Client: How does a binder cover a site that mixes aromatic rings with charged side chains, spread over helices and loops? My target is a DinB family protein from Robertkochia: MRTSLLSLLLFIMLSMNSFAQETILQDAFLEKWQHSAQYLLELAARIPDDSLNYRPTERQMSVQEQLLHIRANMLWLGNTYFNPEGMEVPDSKSVPANKAELLDMLEESFTVVNTLVAQANTAALAEKVEFFAGPKTRLQIMNLLQDHVTHHRGQLIVYLNLMNIEPPRYSGW

The starting design is a 66-residue minibinder: MTRKERLEKLRARARELMEMYKAGQHLSEDQRAELFDIMQELNKAAANGDKQPDDEELFALYLDVF

Computed backbone of the complex, before any changes:
């Protein structure tokens, strides 16, 4: 009886630990993703409407081009690798009429990607998918989703400083 | 036109755009949209076994600056 009780308690504890890890990667991604959305939207809101075409050098993307590129990339990766049910997603090549529409489109795209990633379970994250840089797990693609936003946000922070606009406080957690 | 020939034309166009960027030129909104479409086709081609050695460089450039 005591040996059977200890075995049951160990099984329960091991099962609880395994269950607790089932969504830890998705939960961490989604929390940071929501903060990343607010961080980028706050940054973009600080840029005057008449400065959306600013670029530091001739070949670099403008502010608006950077934001649209961030949007197109997240919709591409999200739709390609996290949309097995075929949910309708916004057109990656939509062009906004003004800054207010640009910000709405960007917020929508963060929300769409949040929905797509939230439906992936841990087994799906471990699966390898075909990618131009060779086979990757969906977990690696999930990391790329965050990395690409961070990469371009870092450039936009420099743009703000070059325009003498104070960037928002760090909130990339 | 064969699928292989179409993909090679797409790669050649993407390389042309990449060389413009390397030369210090800014790509227009239409050229950036065209490059996006090419990258979608090349990623799909990789999934179908039609990947070429240079495709990774084209994708890295797209993800970075176009």
């Amino acid at each position: 009886m005591r040996t059977s009780l200890l075995s049951l308690l160990l099984f329960i504890m091991l099962s609880m630990n395994s269950f607790a890890q089932e969504t830890i990667l998705q939960d961490a991604f989604l929390e940071k993703w929501q903060h990343s959305a607010q961080y980028l939207l706050e940054l973009a809101a600080r840029i005057p409407d008449d400065s959306l075409n600013y670029r530091p050098t001739e070949r670099q993307m403008s502010v608006q081009e950077q934001l649209l590129h961030i949007r197109a990339n997240m919709l591409w990766l999200g739709n390609t690798y996290f949309n097995p049910e075929g949910m309708e997603v916004p057109d990656s090549k939509s062009v906004p009429a003004n800054k207010a529409e640009l910000l709405d489109m960007l917020e929508e795209s963060f929300t769409v990607v949040n929905t797509l990633v939230a439906q992936a379970n841990t087994a799906a994250l471990a699966e390898k998918v075909e990618f131009f840089a060779g086979p990757k797990t969906r977990l690696q693609i999930m990391n790329l989703l965050q990395d690409h936003v961070t990469h371009h946000r870092g450039q936009l922070i420099v743009y703000l400083n070059l325009m003498n606009i104070e960037p928002p406080r760090y909130s990339g957690w | 036109m064969t699928r292989k020939e179409r993909l090679e034309k797409l790669r050649a166009r993407a390389r042309e755009l990449m060389e413009m960027y390397k030369a210090g030129q800014h790509l227009s909104e239409d050229q950036r949209a065209e490059l996006f479409d090419i990258m979608q086709e090349l990623n799909k081609a990789a999934a179908n076994g039609d990947k070429q050695p240079d495709d990774e460089e084209l994708f890295a450039l797209y993800l970075d600056v176009f």

Consultant: It has to bury nonpolar surface while leaving polar groups with partners or water. Every structure and binding effect here is a computed estimate, presumably reasonable but never measured.

Client: How should K22S+G24Y rank against the starting template?

Consultant: Far below it, by prediction. Binder K22 in helix 1 and G24 in the following loop only graze target R59, with G24 also near target E58. The candidate has no reliable placement, and such slight contacts don't explain why.

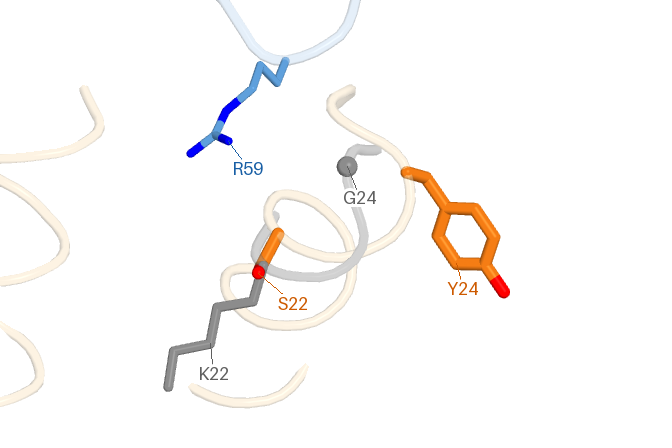
K22S+G24Y near target R59, with old side chains gray, new ones orange and target residues blue. Throughout, dashed lines are the polar contacts of just the one model drawn; a bond that most other predictions lack is treated as absent in the text.

Client: Does E29S leave binding intact?

Consultant: Yes, predicted binding is essentially untouched. E29 in binder helix 2 only brushes target V95, and serine finds no lasting partner. The template keeps E29.

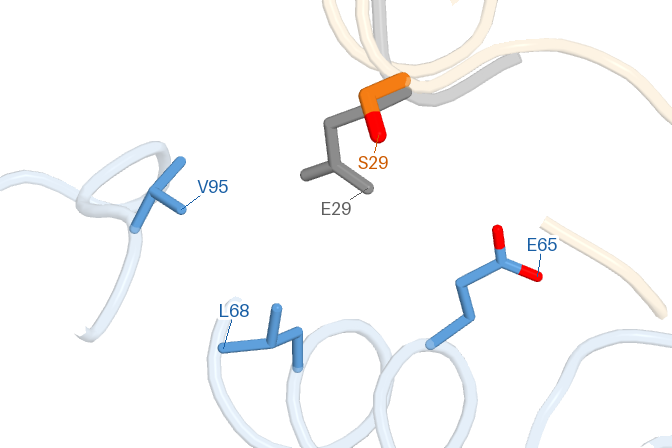
E29S with target E65, L68 and V95.

Client: Should I worry about V65T?

Consultant: No, it is expected to leave binding alone. Valine and the similarly shaped threonine both just reach target M61 from helix 3. The substitution isn't kept.

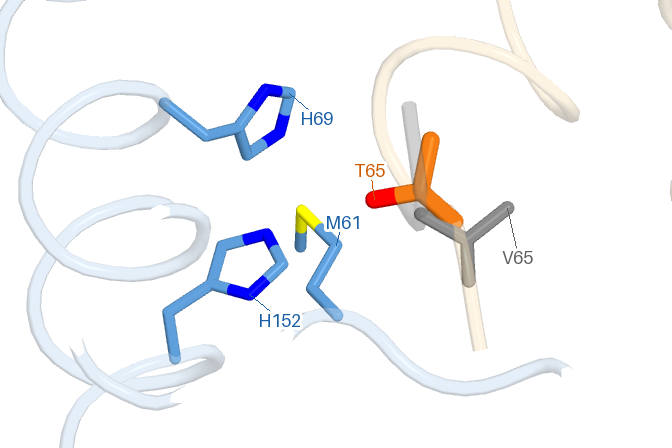
V65T with target M61, H69 and H152.

Client: Is R32T+F59I stronger, weaker or unchanged?

Consultant: Weaker, as modelled. In the template, R32 in helix 2 lies against target M61 and E65, and F59 in helix 3 against target W76 and F132. The candidate cannot be placed confidently. Shorter, branched side chains may fill these spaces poorly, but either substitution could be responsible.

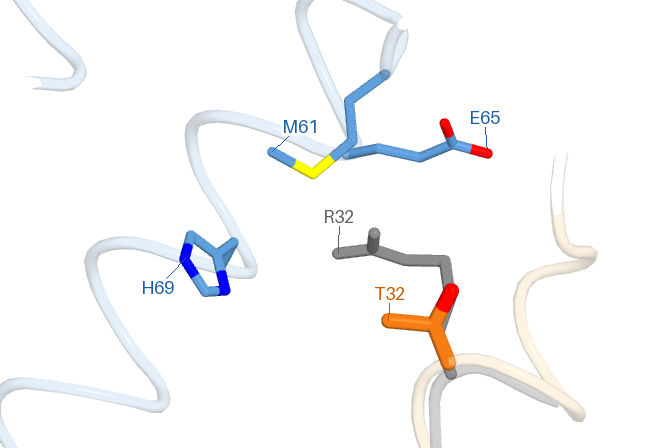
R32T with target M61, E65 and H69.

Client: Does H26A disrupt association?

Consultant: No, it is predicted to promote it. The binder's loop histidine hydrogen-bonds to target R55 and E65, whereas alanine rests against target E58 and R59. The binder shifts, bringing its E29 onto target E65 and its F36 onto target H69. The smaller residue may allow a better overall fit. H26A enters the template.

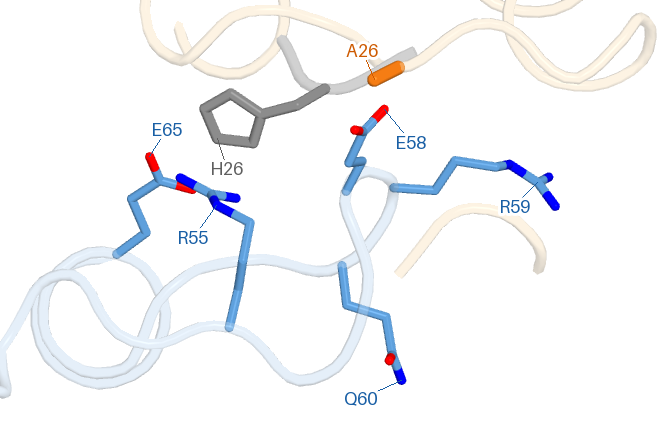
H26A with target R55, E58, R59 and E65.

Client: Where does E56T+F59M rank against that template?

Consultant: Below it, in the prediction. In helix 3, methionine keeps phenylalanine's contact with target F132, while threonine keeps glutamate's with target A133 and adds a hydrogen bond to the F132 backbone. However, binder A26 and E29 lose their packing, which may outweigh that bond.

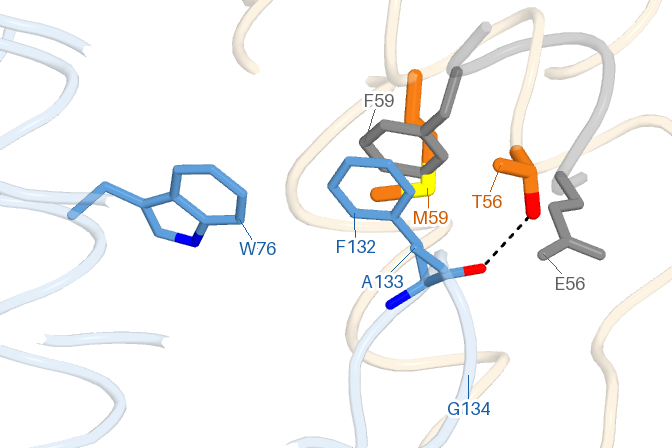
E56T+F59M with target W76, F132 and A133.

Client: Does binding survive Y21H+K44E?

Consultant: Yes, and it is predicted to improve. In helix 1, histidine keeps the backbone hydrogen bond to target R59 and replaces tyrosine's packing with a side-chain hydrogen bond. Binder E29 gains a salt bridge to target R55. Position 44 has no steady contact either way, though its charge reversal could still matter. Both substitutions are carried forward.

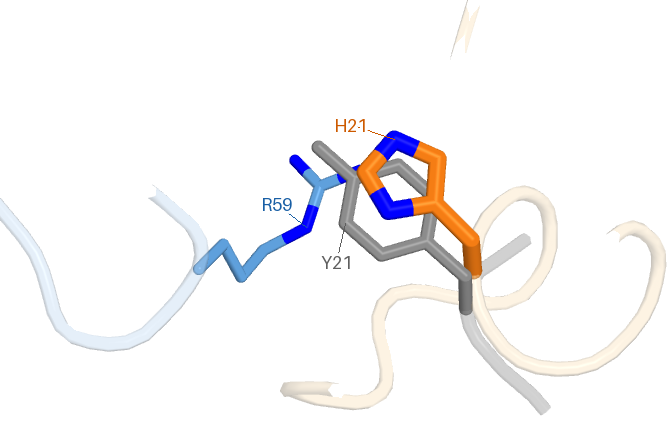
Y21H with target R59.

Client: Is E29K+F36G+A46S+A47S cause for concern?

Consultant: Yes, binding is predicted to worsen greatly, with no dependable bound arrangement. In the template's helix 2, E29 pairs with target R55, F36 covers target H69, A72, N73 and W76, and both alanines touch target E130. Glycine removes the ring and tends to loosen helices, a plausible cause that isn't isolated here.

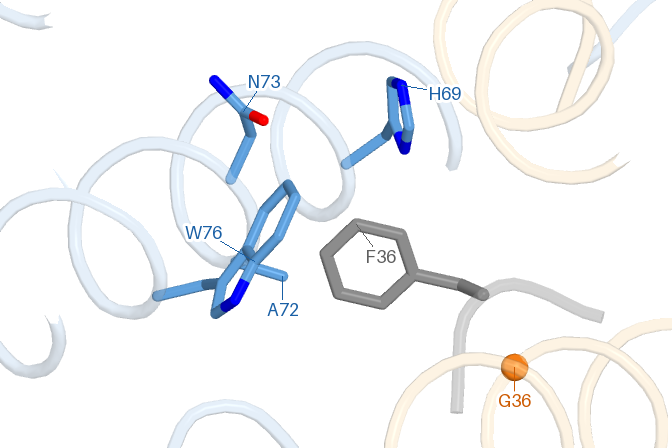
F36G with target H69, A72, N73 and W76.

Client: Which bin for F66Q: stronger, weaker or no change?

Consultant: Weaker, by prediction. The binder's terminal phenylalanine leans on target M61 and H69. With glutamine, that packing gives way to a backbone hydrogen bond to target H151, apparently a poor trade.

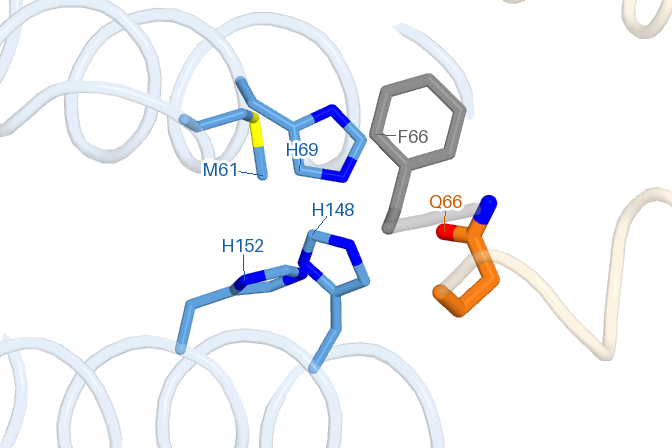
F66Q with target M61, H69, H148 and H152.

Client: Does A46L+A47V+Q52V+D54H interfere with association?

Consultant: No, predicted association is far stronger. In helix 2, both alanines touch target E130; leucine extends this to target F131, and valine to target T80 and Y81. The binder's loop positions, previously without steady partners, now engage: V52 meets target F132, while H54 hydrogen-bonds to target E130 and lies against G134 and P135. Binder E44 also gains hydrogen bonds to target W76 and T80. Broader coverage probably helps, but the credit belongs to the set, which joins the template.

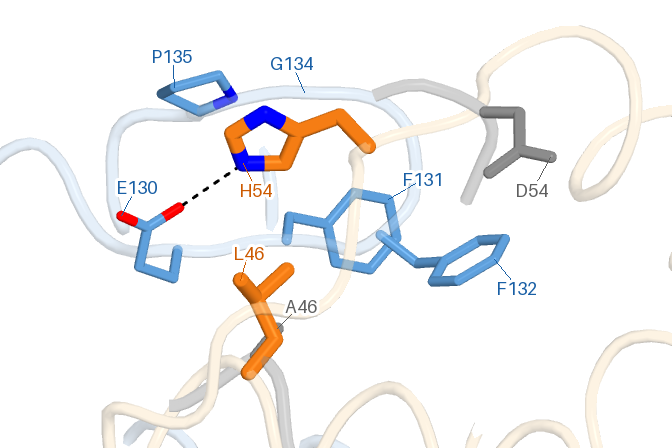
D54H and A46L, with the old binder laid onto the new pose, beside target E130, F131, F132, G134 and P135.

Client: How does R11Y+E44W+L46M+L58M compare with this template?

Consultant: It is predicted to fall far below. Y11 in helix 1 rests on target F132, which arginine only grazes, and both methionines touch it too. W44 still meets target T80 but lacks glutamate's hydrogen bonds, and binder V47 and V52 lose packing on target T80 and F132 respectively. Extra nonpolar bulk seems not to replace a specific fit.

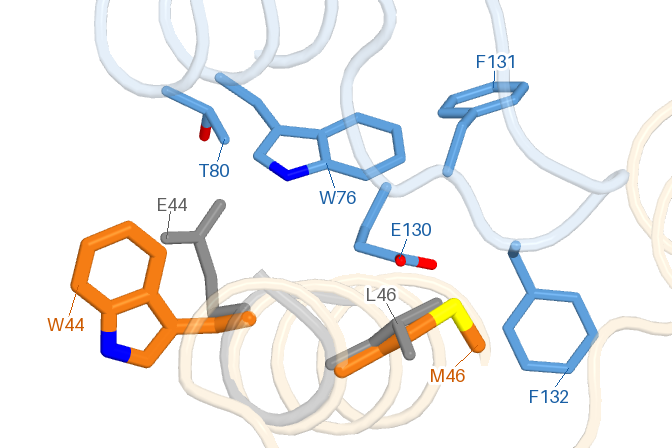
L46M and E44W with target W76, T80, F131 and F132.

Client: Does E29R+L42F+H54D+Y62K preserve binding?

Consultant: No, modelled binding is severely impaired, and the binder shifts. Arginine stays against target E65, but F42 loses leucine's contact with target F132, D54 loses histidine's hold on the target loop, and K62 loses tyrosine's faint contacts. Target E130 may repel the aspartate, though the other substitutions cloud the cause.

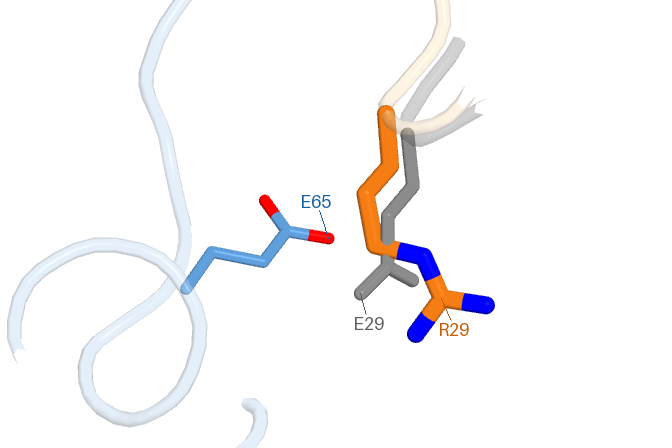
E29R with target E65.

Client: Should I worry about F66Q on the current template?

Consultant: Yes, binding is expected to worsen. Glutamine now touches target H69 and hydrogen-bonds to it and to target H148 and H152, but lacks phenylalanine's contact with target M61. Both F66Q candidates suggest that nonpolar packing is worth more here than added hydrogen bonds.

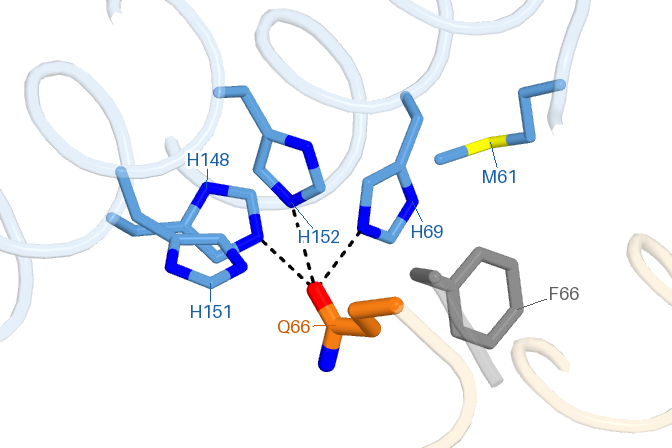
F66Q with target M61, H69, H148, H151 and H152.

Client: Would you class R11Y+Q40W+H54L+D55V as stronger, weaker or unchanged?

Consultant: Much weaker, as computed. W40 in helix 2 adds target A72 to glutamine's contact with W76, but binder positions 11, 54 and 55 end up without steady partners. Gone are the hydrogen bonds from binder H54 to target E130 and between the backbones of binder D55 and target F132. Releasing this loop is a likely contributor.

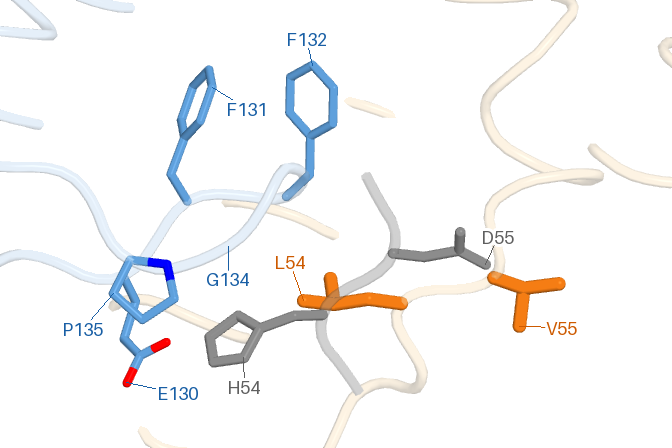
H54L and D55V with target E130, F132, G134 and P135.

Client: Does N43D disturb association?

Consultant: No, predicted association is about the same. Aspartate in helix 2 keeps asparagine's packing and its hydrogen bonds to target Y81 and the F132 backbone. It gains a bond to target W76 as binder E44 loses one, perhaps an even exchange. The template retains N43.

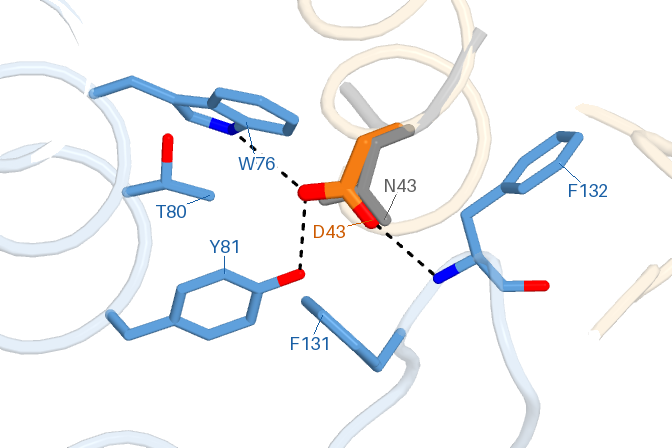
N43D with target W76, Y81 and F132.

Client: Where would you rank E29Q+Y62L?

Consultant: Far below the template, by prediction. Glutamine stays against target E65 without glutamate's like charge, while leucine in helix 3 loses tyrosine's light touch on target H69 and W76. Binder R32 also loses its salt bridge to target E65, but the contacts don't fully explain so large a drop.

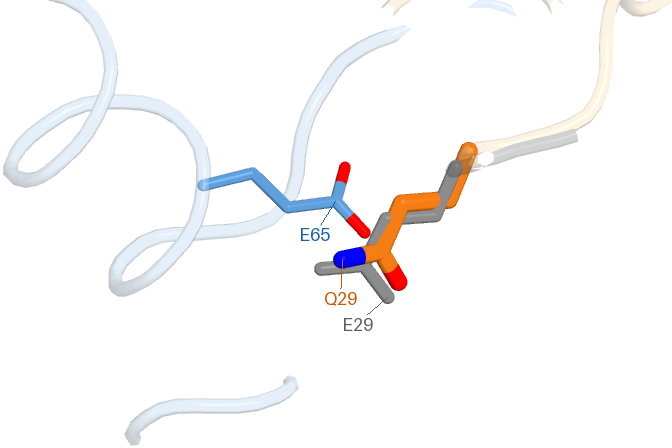
E29Q with target E65.

Client: Which design comes out best overall?

Consultant: The one carrying Y21H+H26A+K44E+A46L+A47V+Q52V+D54H, which has a confidently modelled interface and is predicted to bind far better than the start: MTRKERLEKLRARARELMEMHKAGQALSEDQRAELFDIMQELNEALVNGDKVPHDEELFALYLDVF

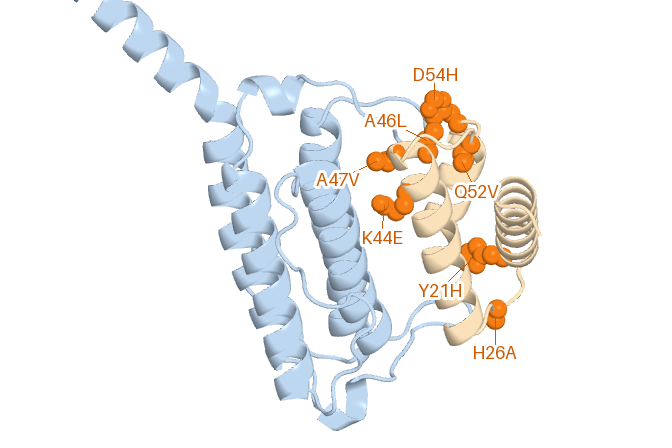
The whole final complex, with the target pale blue, the binder pale orange and side chains that differ from the start as orange spheres.

Client: So what does this target want from a binder?

Consultant: The predictions favor nonpolar cover for the target's W76, Y81, F131 and F132, supplied by binder F36, L42, L46, V47, V52 and F59, with binder F66 against target M61 and H69. Around that, they favor well-placed polar groups: binder N43 or D43 for target Y81, E44 for target W76 and T80, H54 for target E130, and the D55 backbone for target F132. At the charged end, they favor a small residue at binder position 26, H21 bonding to target R59, and R32 pairing with target E65.

They disfavor glutamine at binder position 66, even when it adds hydrogen bonds. Replacing binder F36, H54, F59 or Y62, or altering K22 and G24, also looks risky, although that evidence comes only from combined substitutions.